# Side-chain preferences of a minibinder against an Aneurinibacillus anti-sigma factor antagonist

The target was an anti-sigma factor antagonist from Aneurinibacillus, represented by a sequence that may cover only one domain of the protein.

Target sequence: MISKDKGDNVMINYNVDNNQIIFTFKEDINFETVRQIETKVREMAIPQQPKEIVIDLKQVRFIDSTGVGFLISWIHPLISDYQIRVINSSLPVKNILQICKLDTLVDIA

The binder was a 68-residue miniprotein with two helices.

Starting sequence: MTEEERERVRKNALFVRILRENRDEIFGRLERAIARAAAEGDEDAEREYRATYDGHKYLLEFYERAVQ

Here is the predicted structure of the unmutated complex.
Amino acid sequence: MISKDKGDNVMINYNVDNNQIIFTFKEDINFETVRQIETKVREMAIPQQPKEIVIDLKQVRFIDSTGVGFLISWIHPLISDYQIRVINSSLPVKNILQICKLDTLVDIA
Amino acid sequence: MTEEERERVRKNALFVRILRENRDEIFGRLERAIARAAAEGDEDAEREYRATYDGHKYLLEFYERAVQ
Repeated sequence: MISKDKGDNVMINYNVDNNQIIFTFKEDINFETVRQIETKVREMAIPQQPKEIVIDLKQVRFIDSTGVGFLISWIHPLISDYQIRVINSSLPVKNILQICKLDTLVDIA
Repeated sequence: MTEEERERVRKNALFVRILRENRDEIFGRLERAIARAAAEGDEDAEREYRATYDGHKYLLEFYERAVQ
């Protein structure tokens, strides 16, 4: 067994870089992963500064309805305090997110 | 309905609202995405779009039973 000291969850972590908080999803966001992701983000103490959040989906190849629902529910309360954008989504994932109206809440690059 | 299912419905209330208010557009776009993937022979994309369609449909139906 390998123990990680960074507080890393294999699902999601964040770093602060150049006035941005960057959340990196490490796995697909779906019915199998959402519960662990929710637990992790609930335990995270998101810094009050900076006020820009970037959601990096480079490692997410698939997202289902549970994953979309999670993203919307997680992001919506943050919009009042942070400017949020999504980066590095694959074309299929970006299409699903846009079809599901996530682009009405945040900028999707 | 299990306690887990009830909590999931509550957490998804905003997304379910978006689905209800934009039903024709969202499902229409998914149907067209499925048809395009099938015509191009993209089996992985077709499967993913169909699963998304079915999942959204299930969520709407489940929400209507659970909260009303």

The site on the target comprised a loop from R61 to D64, the helix that follows it from S65 to H76, and a helical stretch from P92 to C100 leading into the loop residue K101. E38, on another helix, also belonged to it.

Every structure and outcome described here reflects how a structure prediction model saw the interface, and none was measured in a laboratory. In each round, a variant was made from the best design so far, called the template, and compared with it.

## 1. E48Q

Replacing E48 in binder helix 2 with glutamine gave a far better predicted binder, which became the template. The starting design could not be placed on the target with confidence. In the variant, Q48 formed hydrogen bonds to the backbone of target R61 and I63 and rested against target F62. Glutamine has nearly the shape of glutamate, but it is uncharged and can donate hydrogen bonds as well as accept them, which probably suited the exposed backbone of this loop.

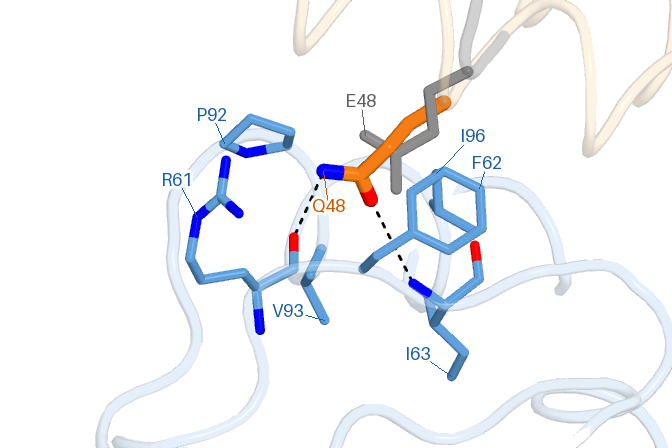
E48Q beside target R61, F62 and I63, with the old side chain in gray, the new one in orange and target residues in blue. Each close-up shows one of several predicted models, with close polar atoms joined by dashes; only those that persist from model to model count as bonds in the text.

## 2. Q48V

Q48V was predicted to be strongly deleterious, and the template kept Q48. Valine lay against target F62 and I96, and binder T52 gained contact with I96, but the hydrogen bonds to the loop backbone disappeared. Nonpolar contact apparently could not substitute for a longer side chain with a polar tip.

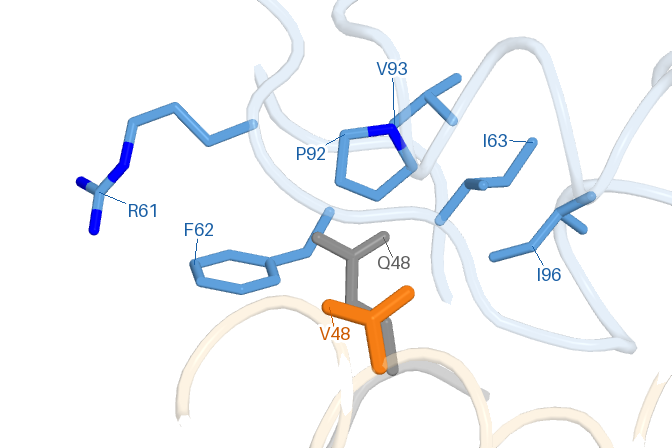
Q48V with target R61, F62, I63 and I96.

## 3. R8Y and T52V

Together, R8Y in helix 1 and T52V in helix 2 produced a better predicted binder, and both were carried forward. R8 had formed a hydrogen bond to target T66, whereas Y8 packed against that residue. T52 had only grazed the target around I63 to S65, I96 and C100, while V52 settled onto D64 and I96. Elsewhere, binder N12 gained a hydrogen bond to target S73, and binder F15 lost contact with target C100.

Valine exchanges the hydroxyl of threonine for a methyl group, a plausible advantage beside target I96. Because the replacements came together, neither could be credited alone.

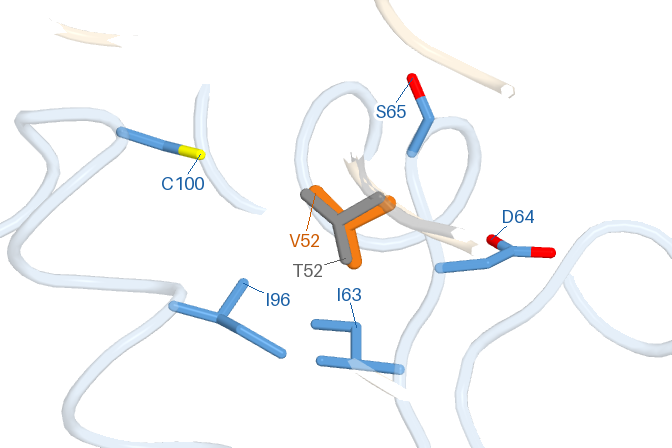
T52V with target I63, D64, S65, I96 and C100.

## 4. R29K

The helix 1 replacement R29K was predicted to be neutral and was not retained. Like arginine, lysine lay along target I99 and placed a positive charge near target K101. The exchange preserved both the long aliphatic stem and the potential repulsion, consistent with the unchanged outcome.

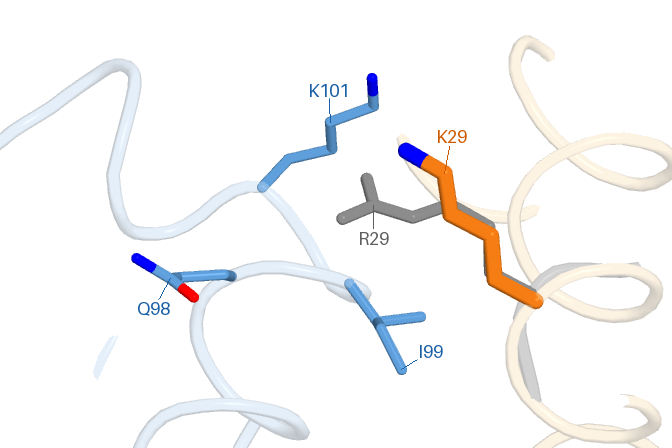
R29K near target Q98, I99 and K101.

## 5. E4Q

E4Q, near the start of helix 1, left predicted binding about the same, so the template stood. Neither side chain made persistent contact with the target. The same acid-to-amide exchange had mattered greatly at binder position 48, showing how much the effect of a replacement depended on its surroundings.

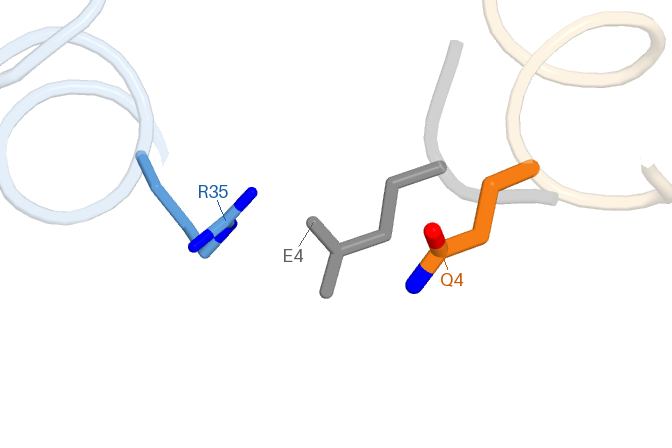
E4Q with target R35.

## 6. Y8Q

With Y8Q, the design was neither a better nor a poorer predicted binder, and Y8 stayed. Glutamine gave up the packing on target T66 and found no stable partner. The hydrogen bond from binder N12 to target S73 was lost, as was a close approach between the positive charges of binder K11 and target R42.

The aromatic ring therefore seemed dispensable. This pointed toward T52V as the useful replacement in round 3, although a benefit from removing R8 remained possible.

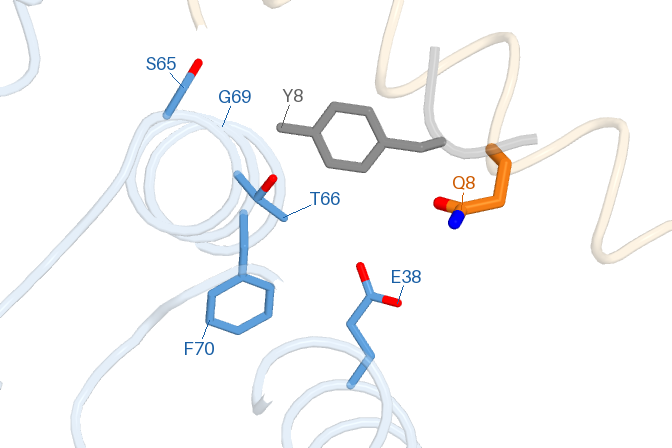
Y8Q near target S65, T66, G69 and F70.

## 7. Y49L

Y49L in helix 2 yielded a poorer predicted binder and was discarded. Tyrosine had spread across target P92, N95 and I96 and formed a hydrogen bond to N95, whereas leucine reached only I96. Binder I18 and A45 also lost their respective contacts with target I72 and P92, and binder Q48 lost its bond to the target R61 backbone. Leucine probably lacked both the reach and the polar group needed to cover this part of the target helix.

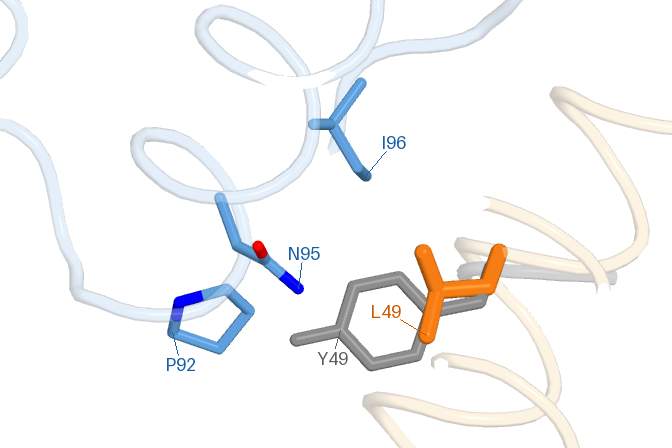
Y49L with target P92, N95 and I96.

## 8. G55T

The prediction for G55T, also in helix 2, was deleterious, and glycine was kept. Both residues only brushed target S65. Binder Y8 even gained a hydrogen bond to the S65 backbone, and binder N12 gained packing on target G69, so the contacts did not explain the decline. One possibility is that a branched side chain hindered the close approach of the helix.

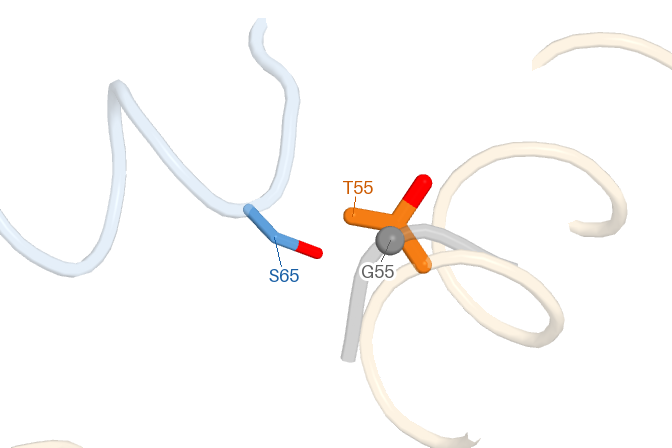
G55T beside target S65.

## 9. Y49W

Y49W made the design a far poorer predicted binder, leaving the template unchanged. Tryptophan packed against target N95, I96 and I99 but had neither the contact with P92 nor the hydrogen bond to N95. Binder V52 gained contact with target F62, while binder A45 left target P92, and the hydrogen bonds from binder N12 to target S73 and from binder Q48 to target R61 were lost.

Since a smaller and a larger hydrophobic residue had both fared worse, the position appeared to favor the particular shape and hydroxyl of tyrosine.

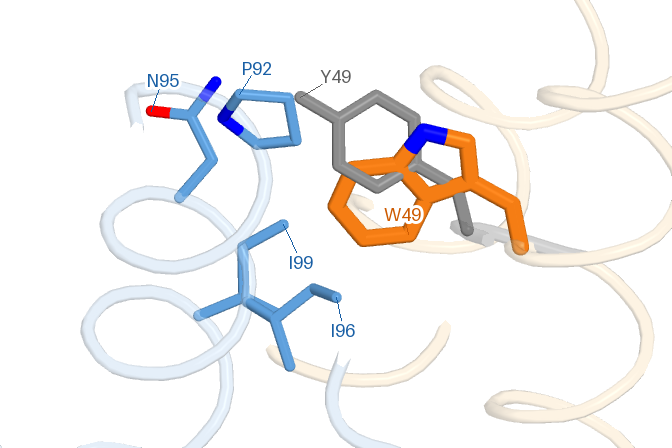
Y49W with target P92, N95, I96 and I99.

## 10. R29V

R29V was predicted to be deleterious and was set aside. Valine still touched target I99, and it removed the like charge beside target K101. In the other binder helix, however, Q48 lost its hydrogen bond to target I63 and its packing on I96, and Y49 lost contact with target P92. Given that lysine had been tolerated, a long side chain here may have helped to seat the whole binder. Valine is also less suited to a helix than either basic residue.

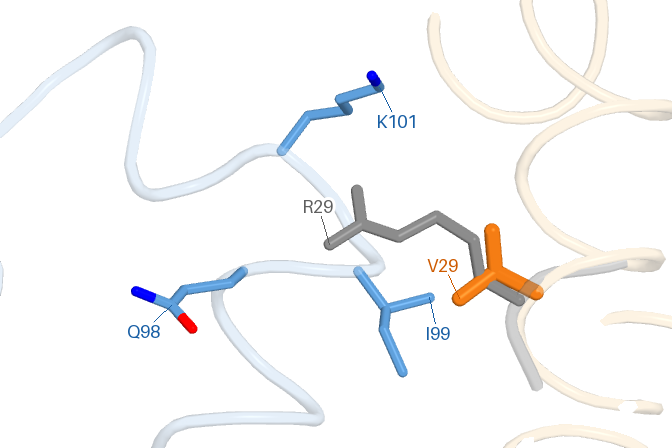
R29V near target Q98, I99 and K101.

## 11. Q48E

Restoring the starting glutamate with Q48E gave a far poorer predicted binder, and Q48 remained. Glutamate kept the packing on target F62 and I96 and the hydrogen bond to the I63 backbone, but not the bond to R61. Binder A45 also lost contact with target P92. A charged carboxylate cannot donate a hydrogen bond to a backbone carbonyl and is costly to remove from water, and either property could have accounted for the decline.

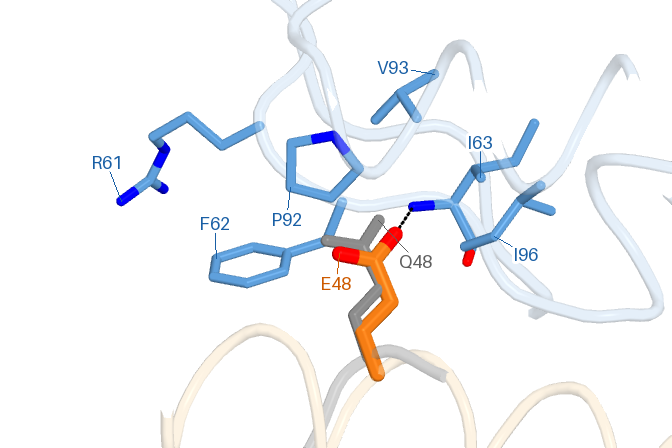
Q48E with target R61, F62, I63 and I96.

## 12. F62L

F62L, a replacement of the binder's own F62 late in helix 2, was predicted to be beneficial and entered the template. Neither phenylalanine nor leucine had a lasting contact with the target, and the interface changed only elsewhere. Binder Y8 gained a hydrogen bond to target T66, binder F15 regained contact with target C100, and the backbone of binder G55 bonded to target S65. Binder K11 no longer lay close to the like charge of target R42.

The hydrogen bonds from binder N12 to target S73 and from binder Q48 to target R61 were lost, so neither was indispensable. Leucine may have altered how the binder helices packed together, although the contacts did not establish this.

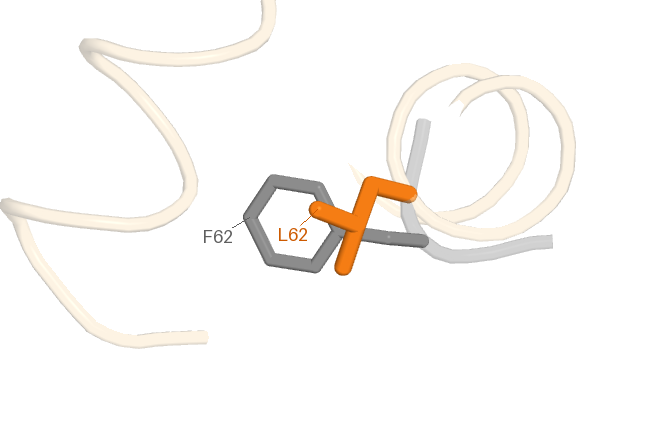
F62L in the binder, with no target residue near enough to be drawn.

## 13. R36S

Shortening R36 in helix 1 to serine was neutral in the prediction, and R36S was not adopted. Neither residue engaged the target consistently, which probably explained why so large a change in length and charge made little difference.

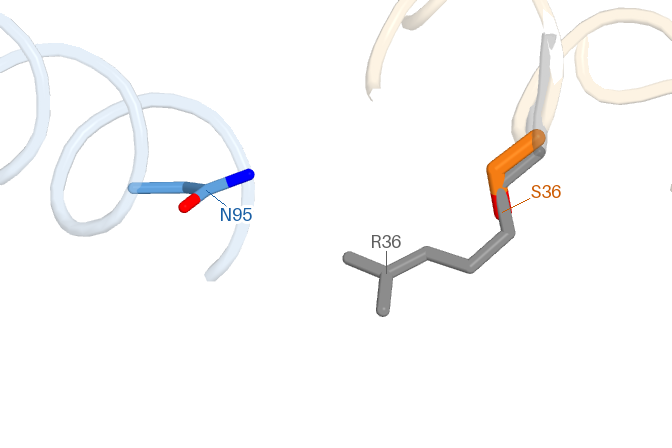
R36S with target N95.

## 14. L14F and N22V

The helix 1 pair L14F and N22V gave a comparable predicted binder, and neither replacement was kept. F14 preserved the contacts of leucine with target I72 and H76 and extended to L105. V22 lay against target K101, as asparagine had, while binder I18 lost contact with target I72. Greater hydrophobicity brought no net gain, though opposing effects of the two replacements could not be excluded.

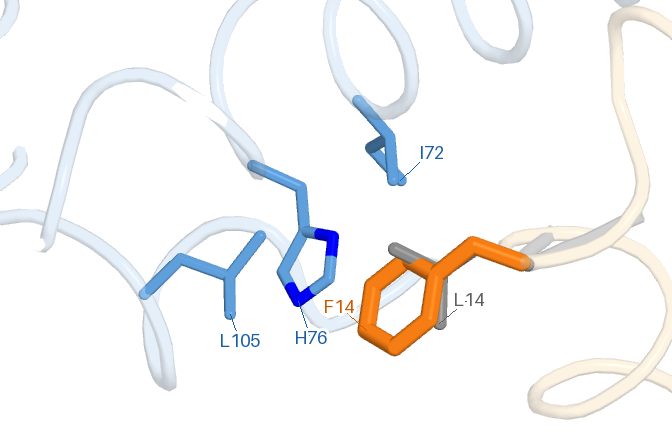
L14F with target I72, H76 and L105.

## 15. A51F

A51F in helix 2 was predicted to be neutral, so the template retained alanine. A51 had scarcely reached target F62, whereas the new ring packed against target F31 and D64. Meanwhile, binder I26 lost contact with target I99. The local gain may have been offset by that loss, or may simply have contributed little.

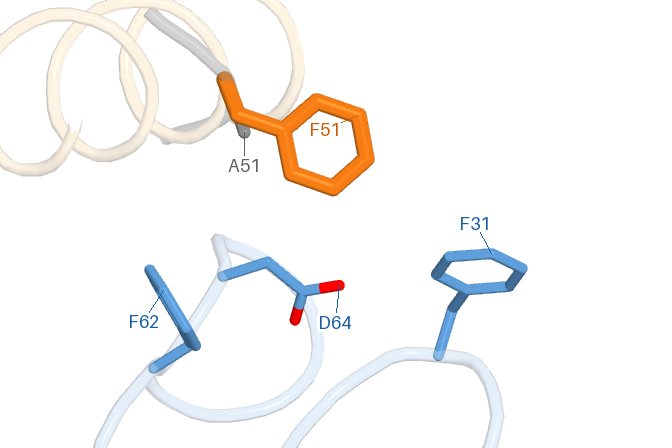
A51F near target F31, F62 and D64.

## 16. G55L

A far poorer predicted binder resulted from G55L, which was rejected. Leucine pressed against target D64 and S65, and the backbone hydrogen bond that glycine had made to S65 disappeared. Binder H56 also lost contact with target V68. New packing of binder Y8 on target T66 and binder F15 on target S65 did not compensate, nor did the restored bond from binder Q48 to target R61.

Taken with G55T, this suggested that helix 2 passed too close to target S65 to accommodate a bulky side chain.

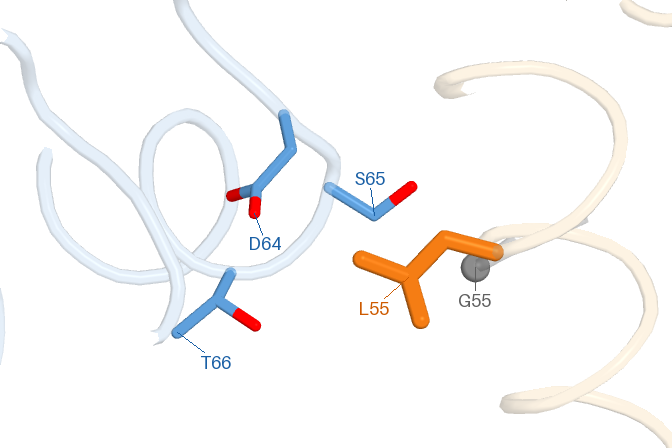
G55L beside target D64, S65 and T66.

## 17. K11R and Q48E

The combination of K11R in helix 1 and Q48E in helix 2 was predicted to be deleterious, and the template was unchanged. R11 reproduced the salt bridge of lysine with target E38 and its backbone hydrogen bond to target S73. E48 kept only the packing on target F62, losing I96 and the hydrogen bond to the I63 backbone. Binder I26 and Y49 lost contact with target I99 and P92, respectively.

Q48E was the likelier cause, having been unfavorable alone in round 11. The decline was smaller here, but the template had changed as well, so the difference could not be assigned to K11R.

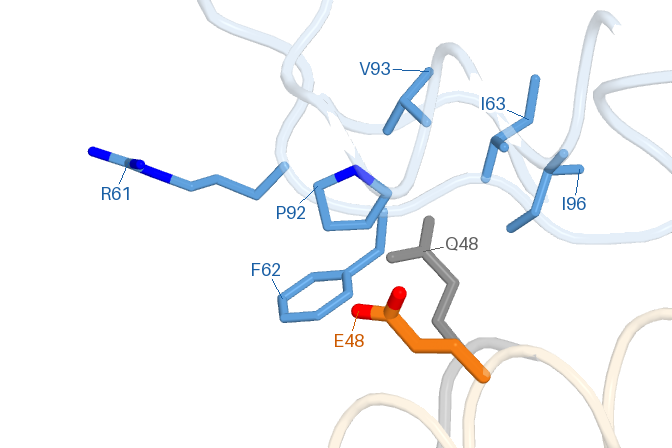
Q48E beside target R61, F62, I63, P92 and I96.

## 18. I18V

I18V in helix 1 had a neutral predicted effect and was not carried forward. Isoleucine had touched target I72 and K101, while the smaller valine touched only K101. The lost contact seemed to matter little, perhaps because binder L14 and F15 also covered target I72.

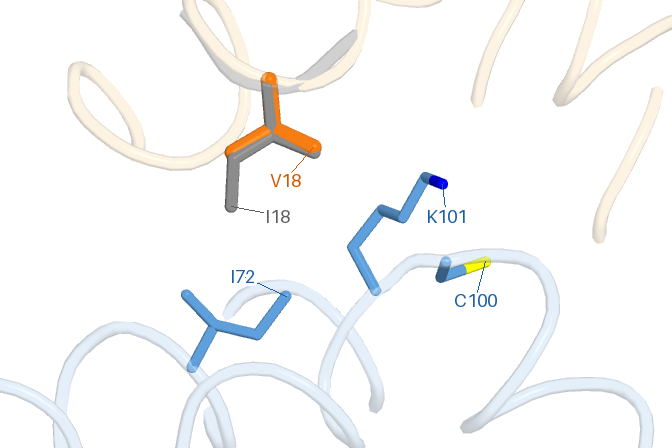
I18V with target I72, C100 and K101.

## The resulting design and the preferences of the target

The best design of the series was the template established in round 12. It carried R8Y, E48Q, T52V and F62L and was a far better predicted binder than the starting design, with a confidently modelled interface.

Final sequence: MTEEEREYVRKNALFVRILRENRDEIFGRLERAIARAAAEGDEDAERQYRAVYDGHKYLLELYERAVQ

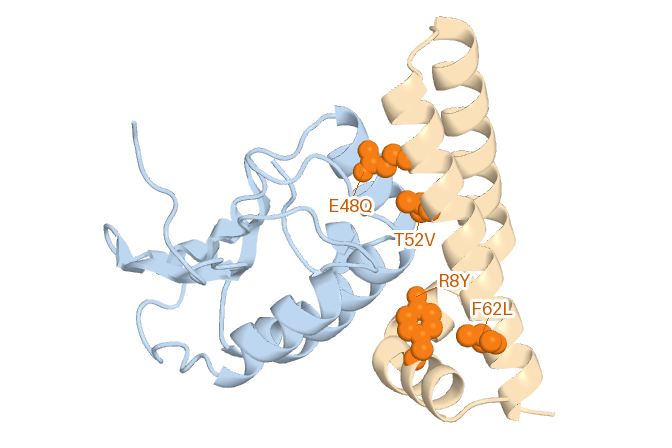
The whole final complex, with the target in pale blue, the binder in pale orange and the side chains that differ from the start as orange spheres.

The clearest preferences lay in binder helix 2. The predictions favored glutamine at position 48, offering an uncharged amide to the target backbone around I63, and tyrosine at 49, covering target P92 and I96 while bonding to N95. They also favored glycine at 55, close against target S65. Valine at 52 appeared to suit target D64 and I96, although it was introduced only alongside R8Y. Away from the interface, leucine was preferred to phenylalanine at binder position 62.

In helix 1, the predictions favored a long side chain, arginine or lysine, at position 29 against target I99, despite the nearby positive charge. The modelled interface also included salt bridges from binder K11 to target E38 and from binder E25 to target K101. Binder F15 and H56 packed around target V68 and C100, and binder I26 and L30 against target I99, but the need for these residues was not tested separately. Binder positions 4, 8, 14, 18, 22, 36 and 51 each tolerated a replacement without clear gain.

The predictions disfavored glutamate or valine at binder position 48, leucine or tryptophan at 49, threonine or leucine at 55, and valine at 29. Added hydrophobic contact was not enough to improve predicted binding, and the variants that gained it at the expense of hydrogen bonds from positions 48, 49 or 55 suffered some of the largest declines.